Scientist: The target is an F5/8 type C domain-containing protein, with this sequence: MVRTYEPIYDVNYRIVGWMLIPMELDISDGNPSEPIEVEGLRFHTWEVFTNASTSNVTVVMQISQDGSNWTDVASWTGTGNSGIQPQVDRKIRYVRFNPTSMGDATSVKVKYSAQT

The starting design is an 87-residue minibinder: DITELFEGKEFDDFDGNHYEIKRVEYSRNEKGDRIVFAELTVNGRDYSATVTVSDDTTEIEVEGSISYVLYVVIAVYRIALFILRNL

Computed backbone of the complex, before any changes:
Amino acid sequence: MVRTYEPIYDVNYRIVGWMLIPMELDISDGNPSEPIEVEGLRFHTWEVFTNASTSNVTVVMQISQDGSNWTDVASWTGTGNSGIQPQVDRKIRYVRFNPTSMGDATSVKVKYSAQT
Amino acid sequence: DITELFEGKEFDDFDGNHYEIKRVEYSRNEKGDRIVFAELTVNGRDYSATVTVSDDTTEIEVEGSISYVLYVVIAVYRIALFILRNL
Repeated sequence: MVRTYEPIYDVNYRIVGWMLIPMELDISDGNPSEPIEVEGLRFHTWEVFTNASTSNVTVVMQISQDGSNWTDVASWTGTGNSGIQPQVDRKIRYVRFNPTSMGDATSVKVKYSAQT
Repeated sequence: DITELFEGKEFDDFDGNHYEIKRVEYSRNEKGDRIVFAELTVNGRDYSATVTVSDDTTEIEVEGSISYVLYVVIAVYRIALFILRNL
């Protein structure tokens, strides 16, 4: 898994943070995405893209401190595209996206980004 | 060569992370972006990282272990900045 970062600058050209450039996570097989280490990132956004039309997809944003024990912190249920789903003010170590229901989708993808 | 100053160096940060710099290379791509590549360990885990500096962006791409990635990003950025300022 390739992870690409950019610096965030203030008006005086000082680095005040780091942003994870948006990643596409393919969960079309119905399994949770591979864990992403996001320690130090507090502001998270995610967006679901599905080809479901008649039966809902459910995608759960899950977090973990150890990569093995997962807690649900947000979810989206629907067809088509979710729109941007923010999850802010969370200091977490690992994140994953779990498609707990695939509906009639054959394609489920998550665009995920975060920053300090 | 300035990249050789880092090869084989080990250090700790204030958070207690241990770094070993294994290899550092400088190059340019076809667009003329300045590229610094590094192989390193952080706390015994292996990473490779590429810093790409264009006219208007800086990007740090990391491959390797899933842990400590932001520490890798910051360390490699600082190494790249030093190299690019002293070419």

How does it sit?

Colleague: Every structure and outcome here is a computational prediction, not a measurement. The binder's fifth strand pairs with a target strand, with backbone hydrogen bonds from I60 to target Y5 and from V62 to target R3. Its second helix lays V69, L70, V73, I74 and Y77 over a largely nonpolar patch around target Y5 and W18.

Scientist: What happens with E61K, V62I, Y68W and L70E?

Colleague: Originally, E61 touches target V2, V62 pairs with target R3, Y68 grazes target E37, and L70 covers target Y5 and W18. The mutant underperforms in silico, so the starting design stays. It cannot be placed reliably, though a charge against those aromatic rings is a plausible cost.

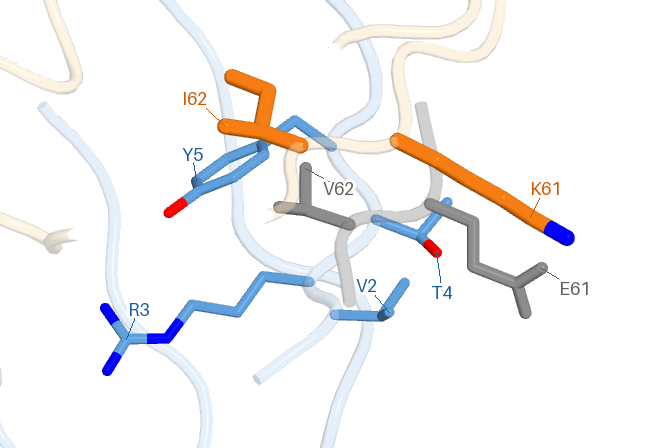
Binder replacements V62I and E61K are shown near target V2, R3, T4 and Y5, with old side chains gray, new ones orange and target residues blue. In every panel, a dashed line is a polar contact in that particular model; some don't hold up in repeat predictions, and the text doesn't count them.

Scientist: And E59K, I60V and R78D?

Colleague: E59 lies against target T4 and I21, near the similarly charged target E6. I60 touches target W18, while R78, in the helix, has no lasting contact. The set is predicted to improve binding and becomes the current lead. K59 rests against target T4 and E6, and V60 keeps the isoleucine's contacts. Relief of charge repulsion may explain the gain, but no replacement is isolated.

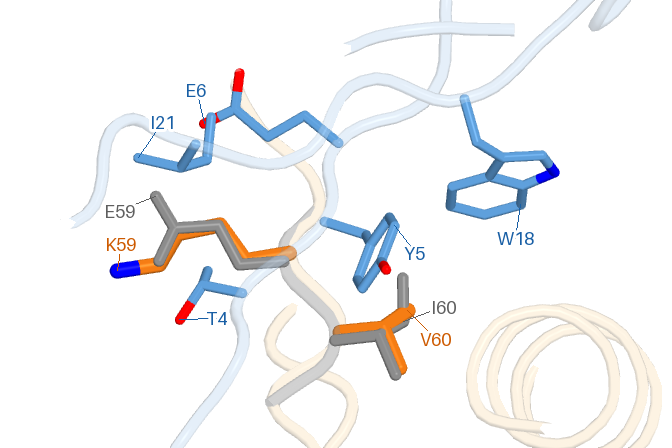
Binder replacements E59K and I60V appear with target T4, Y5, E6, W18 and I21.

Scientist: What about Y47A alone?

Colleague: Y47, on the binder's fourth strand, has no steady partner on the target. This mutant outperforms the current lead in silico by a wide margin and takes its place. A47 has no steady partner either, but binder Y68 now touches target E39 and hydrogen-bonds to target R93, while binder S65 loses a backbone hydrogen bond to target R3. Removing the ring may let the binder settle differently, though the contacts don't fully explain so large a gain.

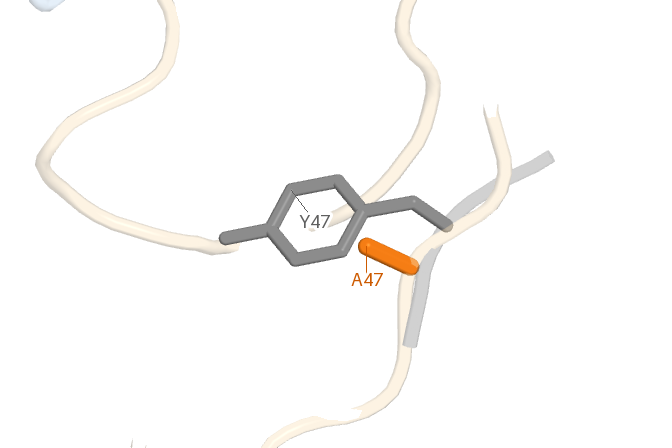
Binder replacement Y47A is shown with no target residue close enough to draw.

Scientist: How do L70M and V73L fare?

Colleague: Both helix residues cover target Y5 and W18, and L70 also meets target G40. The pair is expected to hurt badly and is dropped. M70 loses target Y5, binder I74 loses target W18, and binder Y68 loses target E39 and R93, despite some new contacts elsewhere. Longer side chains may keep the helix from seating closely.

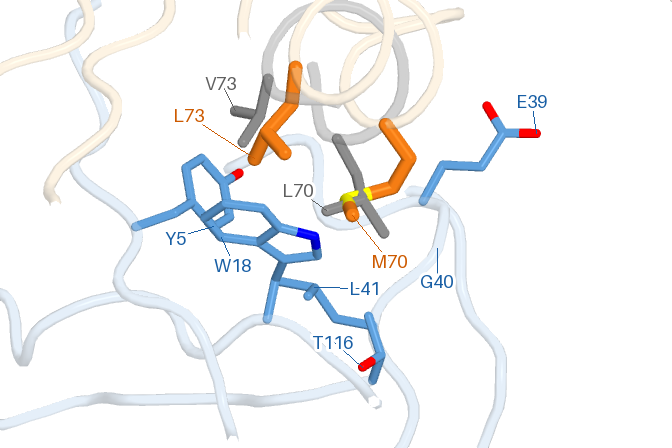
Binder replacements L70M and V73L appear near target Y5, W18 and G40.

Scientist: What do E61A, V62E and V69I do?

Colleague: E61 touches target V2 and T4, and V62 pairs with target R3. V69 sits against target R3, Y5 and E37, with a backbone hydrogen bond to the last. Together they are predicted to impair binding, so the current lead stands. E62 gains a salt bridge to target R3, but A61 only skims the surface, I69 loses that hydrogen bond, and binder Y68 loses its links to target E37, E39 and R93. The new charge pair apparently cannot repay those losses.

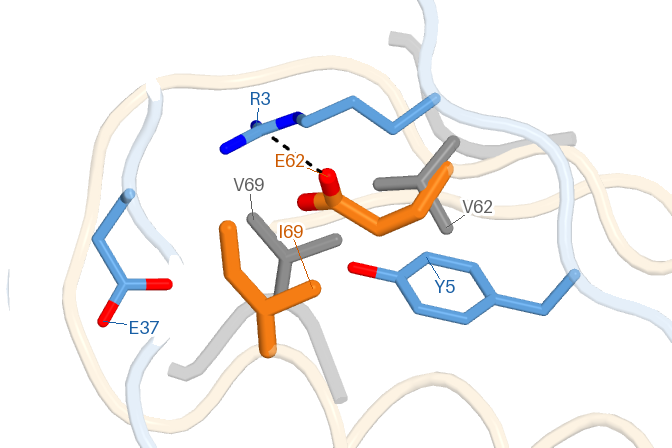
Binder replacements V69I and V62E are drawn with target R3, Y5 and E37.

Scientist: And K59V with L70F?

Colleague: In the current lead, K59 lies across target T4, E6 and I21, and L70 meets target Y5, W18 and G40. This pair is predicted to be very harmful and is not kept. V59 hardly reaches its neighbors, F70 trades target G40 for T116, and binder Y68 loses its backbone hydrogen bond to target E37. Valine may be too short, the ring too bulky, or both.

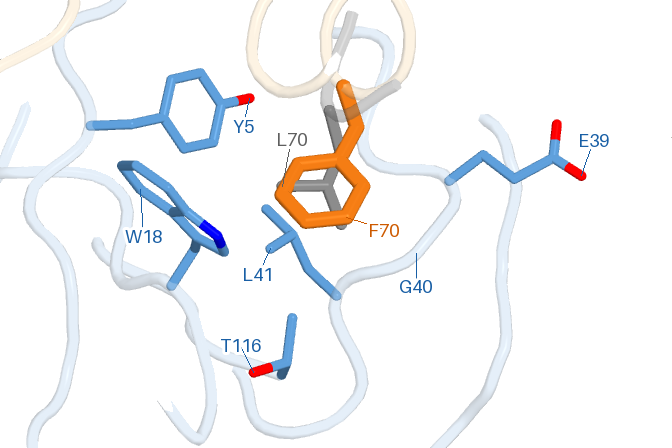
Binder replacement L70F is shown near target Y5, W18, G40 and T116.

Scientist: What comes of E63D, S67F, V69P and L70Y?

Colleague: E63 touches target V2, and S67, in the loop before the helix, hydrogen-bonds to target Y94. V69 and L70 both rest on target Y5. The mutant underperforms in silico and is set aside. D63 keeps its contact, but F67 swaps the hydrogen bond for contact with target E37, and neither P69 nor Y70 holds target Y5. Binder G64 also loses a backbone hydrogen bond to target R3. A poorer fit where the helix begins is a likely contributor.

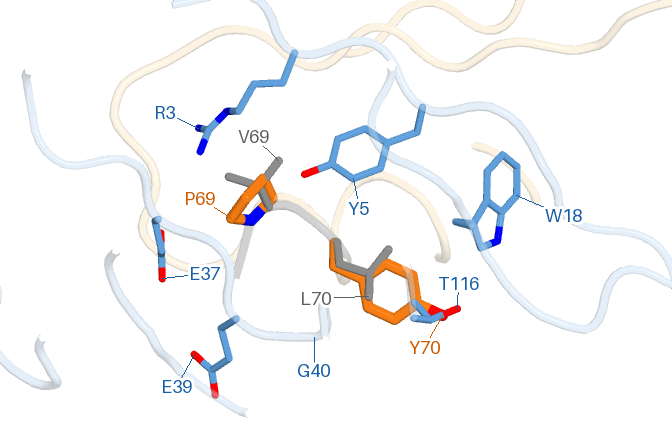
Binder replacements L70Y and V69P appear with target R3, Y5, W18 and E37.

Scientist: How about D1S and S67D?

Colleague: D1 has no lasting target contact, and S67 has its hydrogen bond to target Y94. These are expected to help, and both join the current lead. D67 keeps that bond and adds a salt bridge to target R93. This may outweigh its nearness to the negative target E37, and binder Y68 letting go of target E39 and R93, although D1S could also contribute.

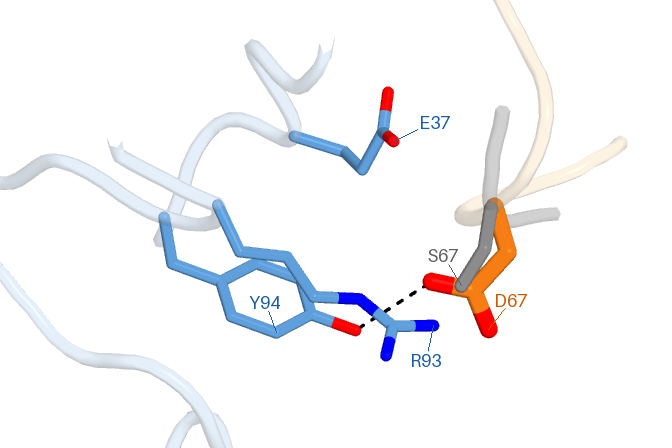
Binder replacement S67D is drawn with target E37, R93 and Y94.

Scientist: What about E20D and I66V?

Colleague: E20, on the second strand, has no steady target contact, and the loop residue I66 only brushes target R3 and E37. The pair is predicted to be harmless but no improvement, so it is not adopted. V66 still brushes target R3. Binder D67 gains contact with target E37, and binder Y68 with target E39 and R93, so extra contacts need not mean better predicted binding.

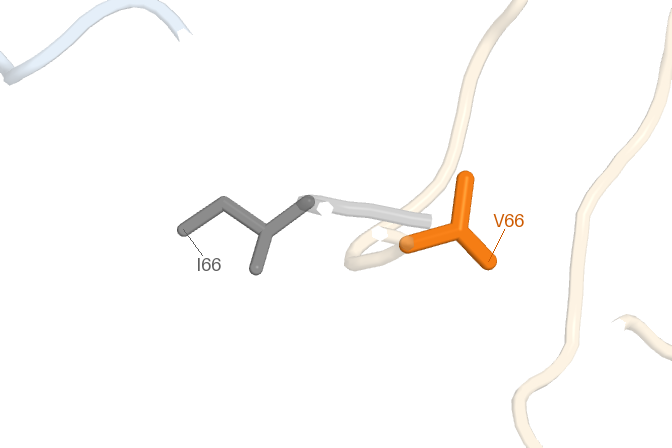
Binder replacement I66V is shown with no target residue within drawing distance.

Scientist: And V60Y, V62Q, D67Y and L70S?

Colleague: The valines pair with the target strand, D67 links to target R93 and Y94, and L70 covers target Y5, W18 and G40. Binding is predicted to be severely impaired, and the current lead stays. No dependable pose emerges, so the reason is uncertain, but the mutant gives up both a charge partner and a nonpolar anchor.

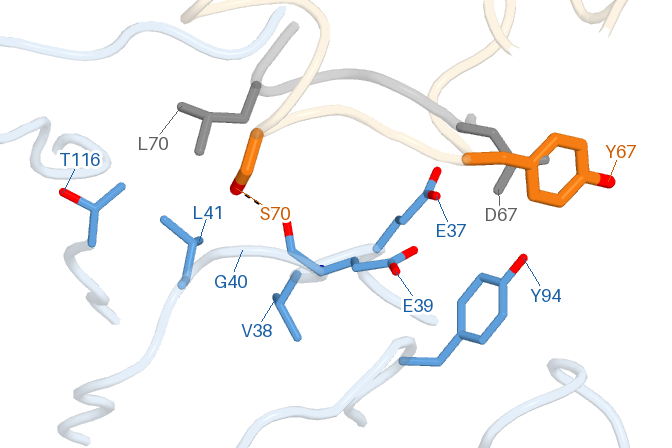
Binder replacements L70S and D67Y appear near target E37, G40 and Y94.

Scientist: What does Y68S do alone?

Colleague: In the current lead, this loop tyrosine only grazes target E37. The mutant performs about the same in silico and is not carried forward. S68 makes a backbone hydrogen bond to target E37, while binder D15 comes near the like-charged target E39. The ring seems dispensable in this background.

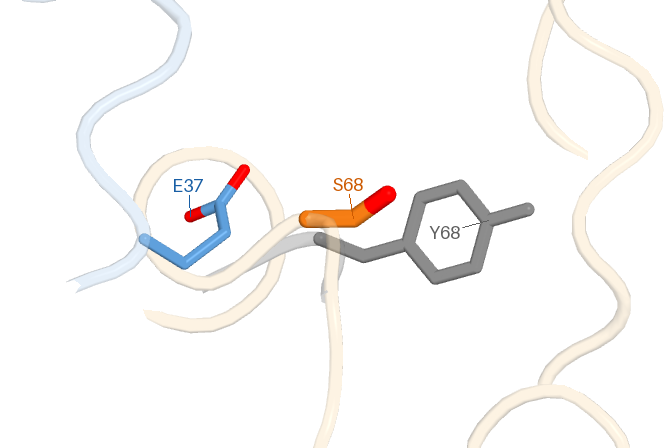
Binder replacement Y68S is shown beside target E37.

Scientist: How do K59I, D67F, V73A and Y77W turn out?

Colleague: K59 spans target T4, E6 and I21, and D67 holds target R93 and Y94. V73 covers target Y5 and W18, and Y77 target I15 and W18. The set is expected to hurt greatly and is discarded. I59 retains only target T4, F67 loses the salt bridge and hydrogen bond, and A73 no longer reaches target W18. W77 keeps the tyrosine's partners, so the other replacements are the likelier causes.

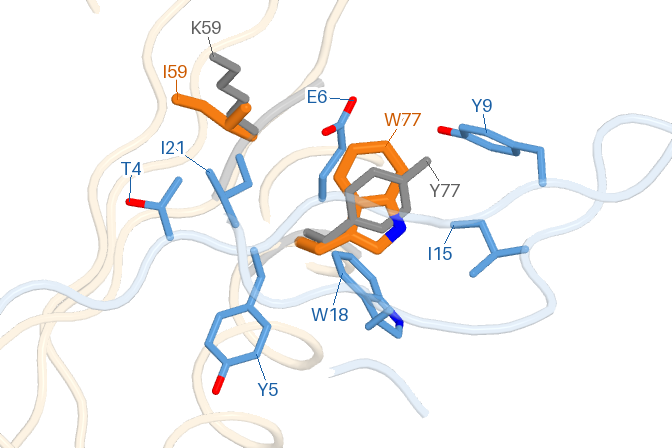
Binder replacements K59I and Y77W are drawn with target T4, E6, I15, W18 and I21.

Scientist: What of E61Y, V62L, D67V and V73M?

Colleague: E61 touches target T4, V62 pairs with target R3, D67 links to target R93 and Y94, and V73 lies on target Y5 and W18. This mutant underperforms heavily in silico, leaving the current lead in place. Its placement is too uncertain to read contacts from. Crowding by larger side chains and loss of the aspartate's charge are both plausible.

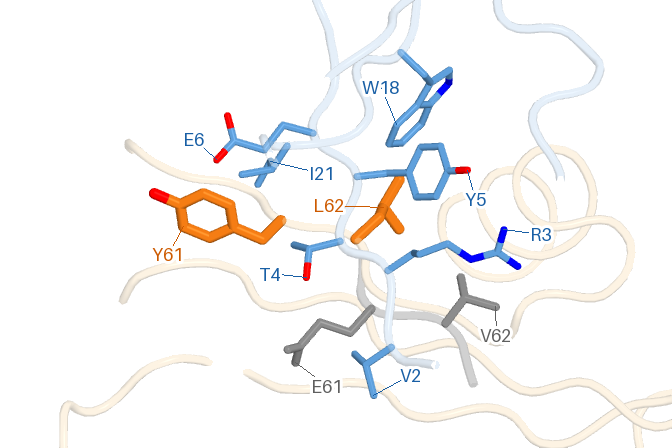
Binder replacements V62L and E61Y are laid onto the earlier design's pose near target V2, R3, T4 and Y5.

Scientist: And K59E, V60I and D67S, which restore starting residues?

Colleague: K59 touches target T4, E6 and I21, V60 meets target Y5 and W18, and D67 engages target R93 and Y94. The reversal is predicted to be harmful and is not kept. E59 again faces the negative target E6, and S67 only skims its neighbors, while I60 matches the valine's contacts. This suggests that charge matching matters, without separating the positions.

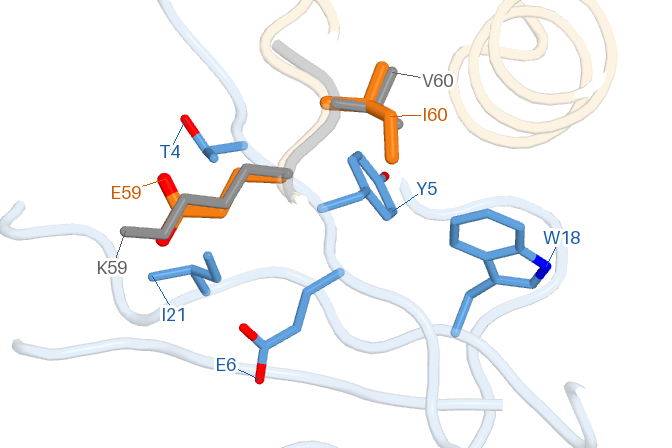
Binder replacements K59E and V60I appear with target T4, Y5, E6, W18 and I21.

Scientist: What happens with D15N, E20D, T58V and Y71D?

Colleague: Only T58, on the fifth strand, has a steady contact, with target P7. The set is predicted to be helpful and becomes the current lead. V58 still meets that proline, and the other three remain without steady contacts. Binder D67 gains contact with target E37, and binder Y68 with target E39. Valine may suit the nonpolar proline ring, but the contacts don't settle the cause.

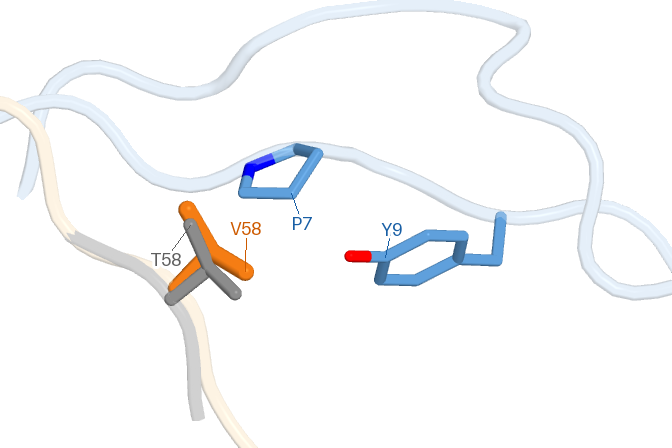
Binder replacement T58V is shown with target P7 and Y9.

Scientist: How about S65P and Y77H?

Colleague: S65, in the loop, has no lasting contact, while Y77 rests on target I15 and W18. The pair is expected to make little difference, and the current lead is unchanged. P65 makes no steady contact either, and H77 keeps only target W18, which suggests that reaching target I15 is optional.

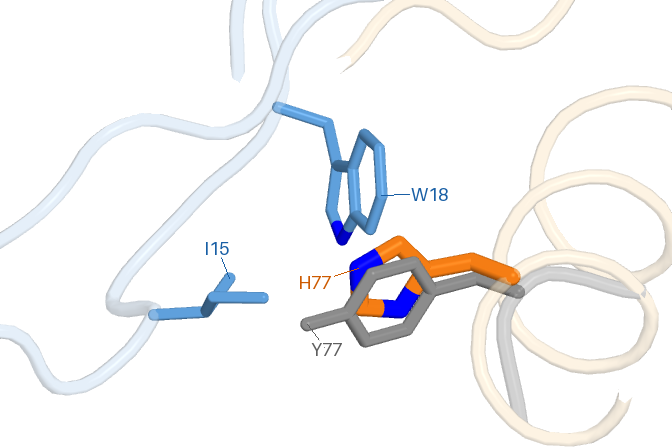
Binder replacement Y77H is drawn with target I15 and W18.

Scientist: Which design is best overall?

Colleague: The current lead, carrying D1S, D15N, E20D, Y47A, T58V, E59K, I60V, S67D, Y71D and R78D. It far outperforms the start in silico, and its interface is predicted with confidence. Its sequence is: SITELFEGKEFDDFNGNHYDIKRVEYSRNEKGDRIVFAELTVNGRDASATVTVSDDTVKVEVEGSIDYVLDVVIAVYDIALFILRNL

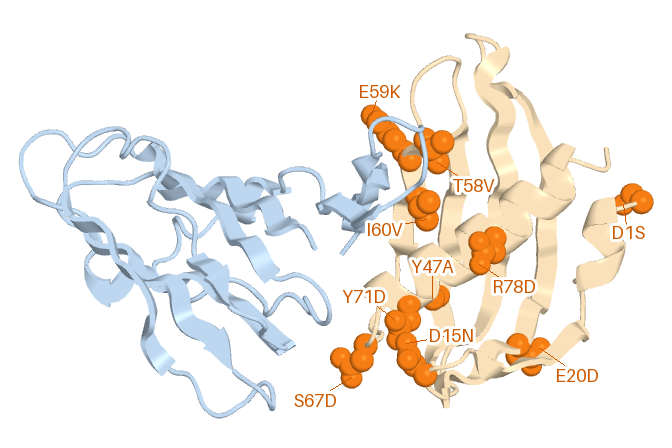
The final complex has the target in pale blue and the binder in pale orange, with side chains that differ from the start as orange spheres.

Scientist: So what does this target want from a binder?

Colleague: The predictions favor a paired strand beside a closely fitted helix. On the binder strand, V60 and V62 bond to the backbone of target Y5 and R3, with nonpolar V58 against target P7. On the helix, aliphatic V69, L70, V73 and I74 cover the patch around target Y5 and W18, helped by a ring at 77. The favored charges are positive at binder 59, near target E6, and negative at binder 67, near target R93. Alanine is strongly favored over tyrosine at binder 47, apparently indirectly, while binder 65, 66, 68 and 77 tolerate some change.

The predictions argue against giving up those charges, resizing binder L70 or V73, making L70 polar, or enlarging binder V62, though each of these warnings comes from mutants with several replacements.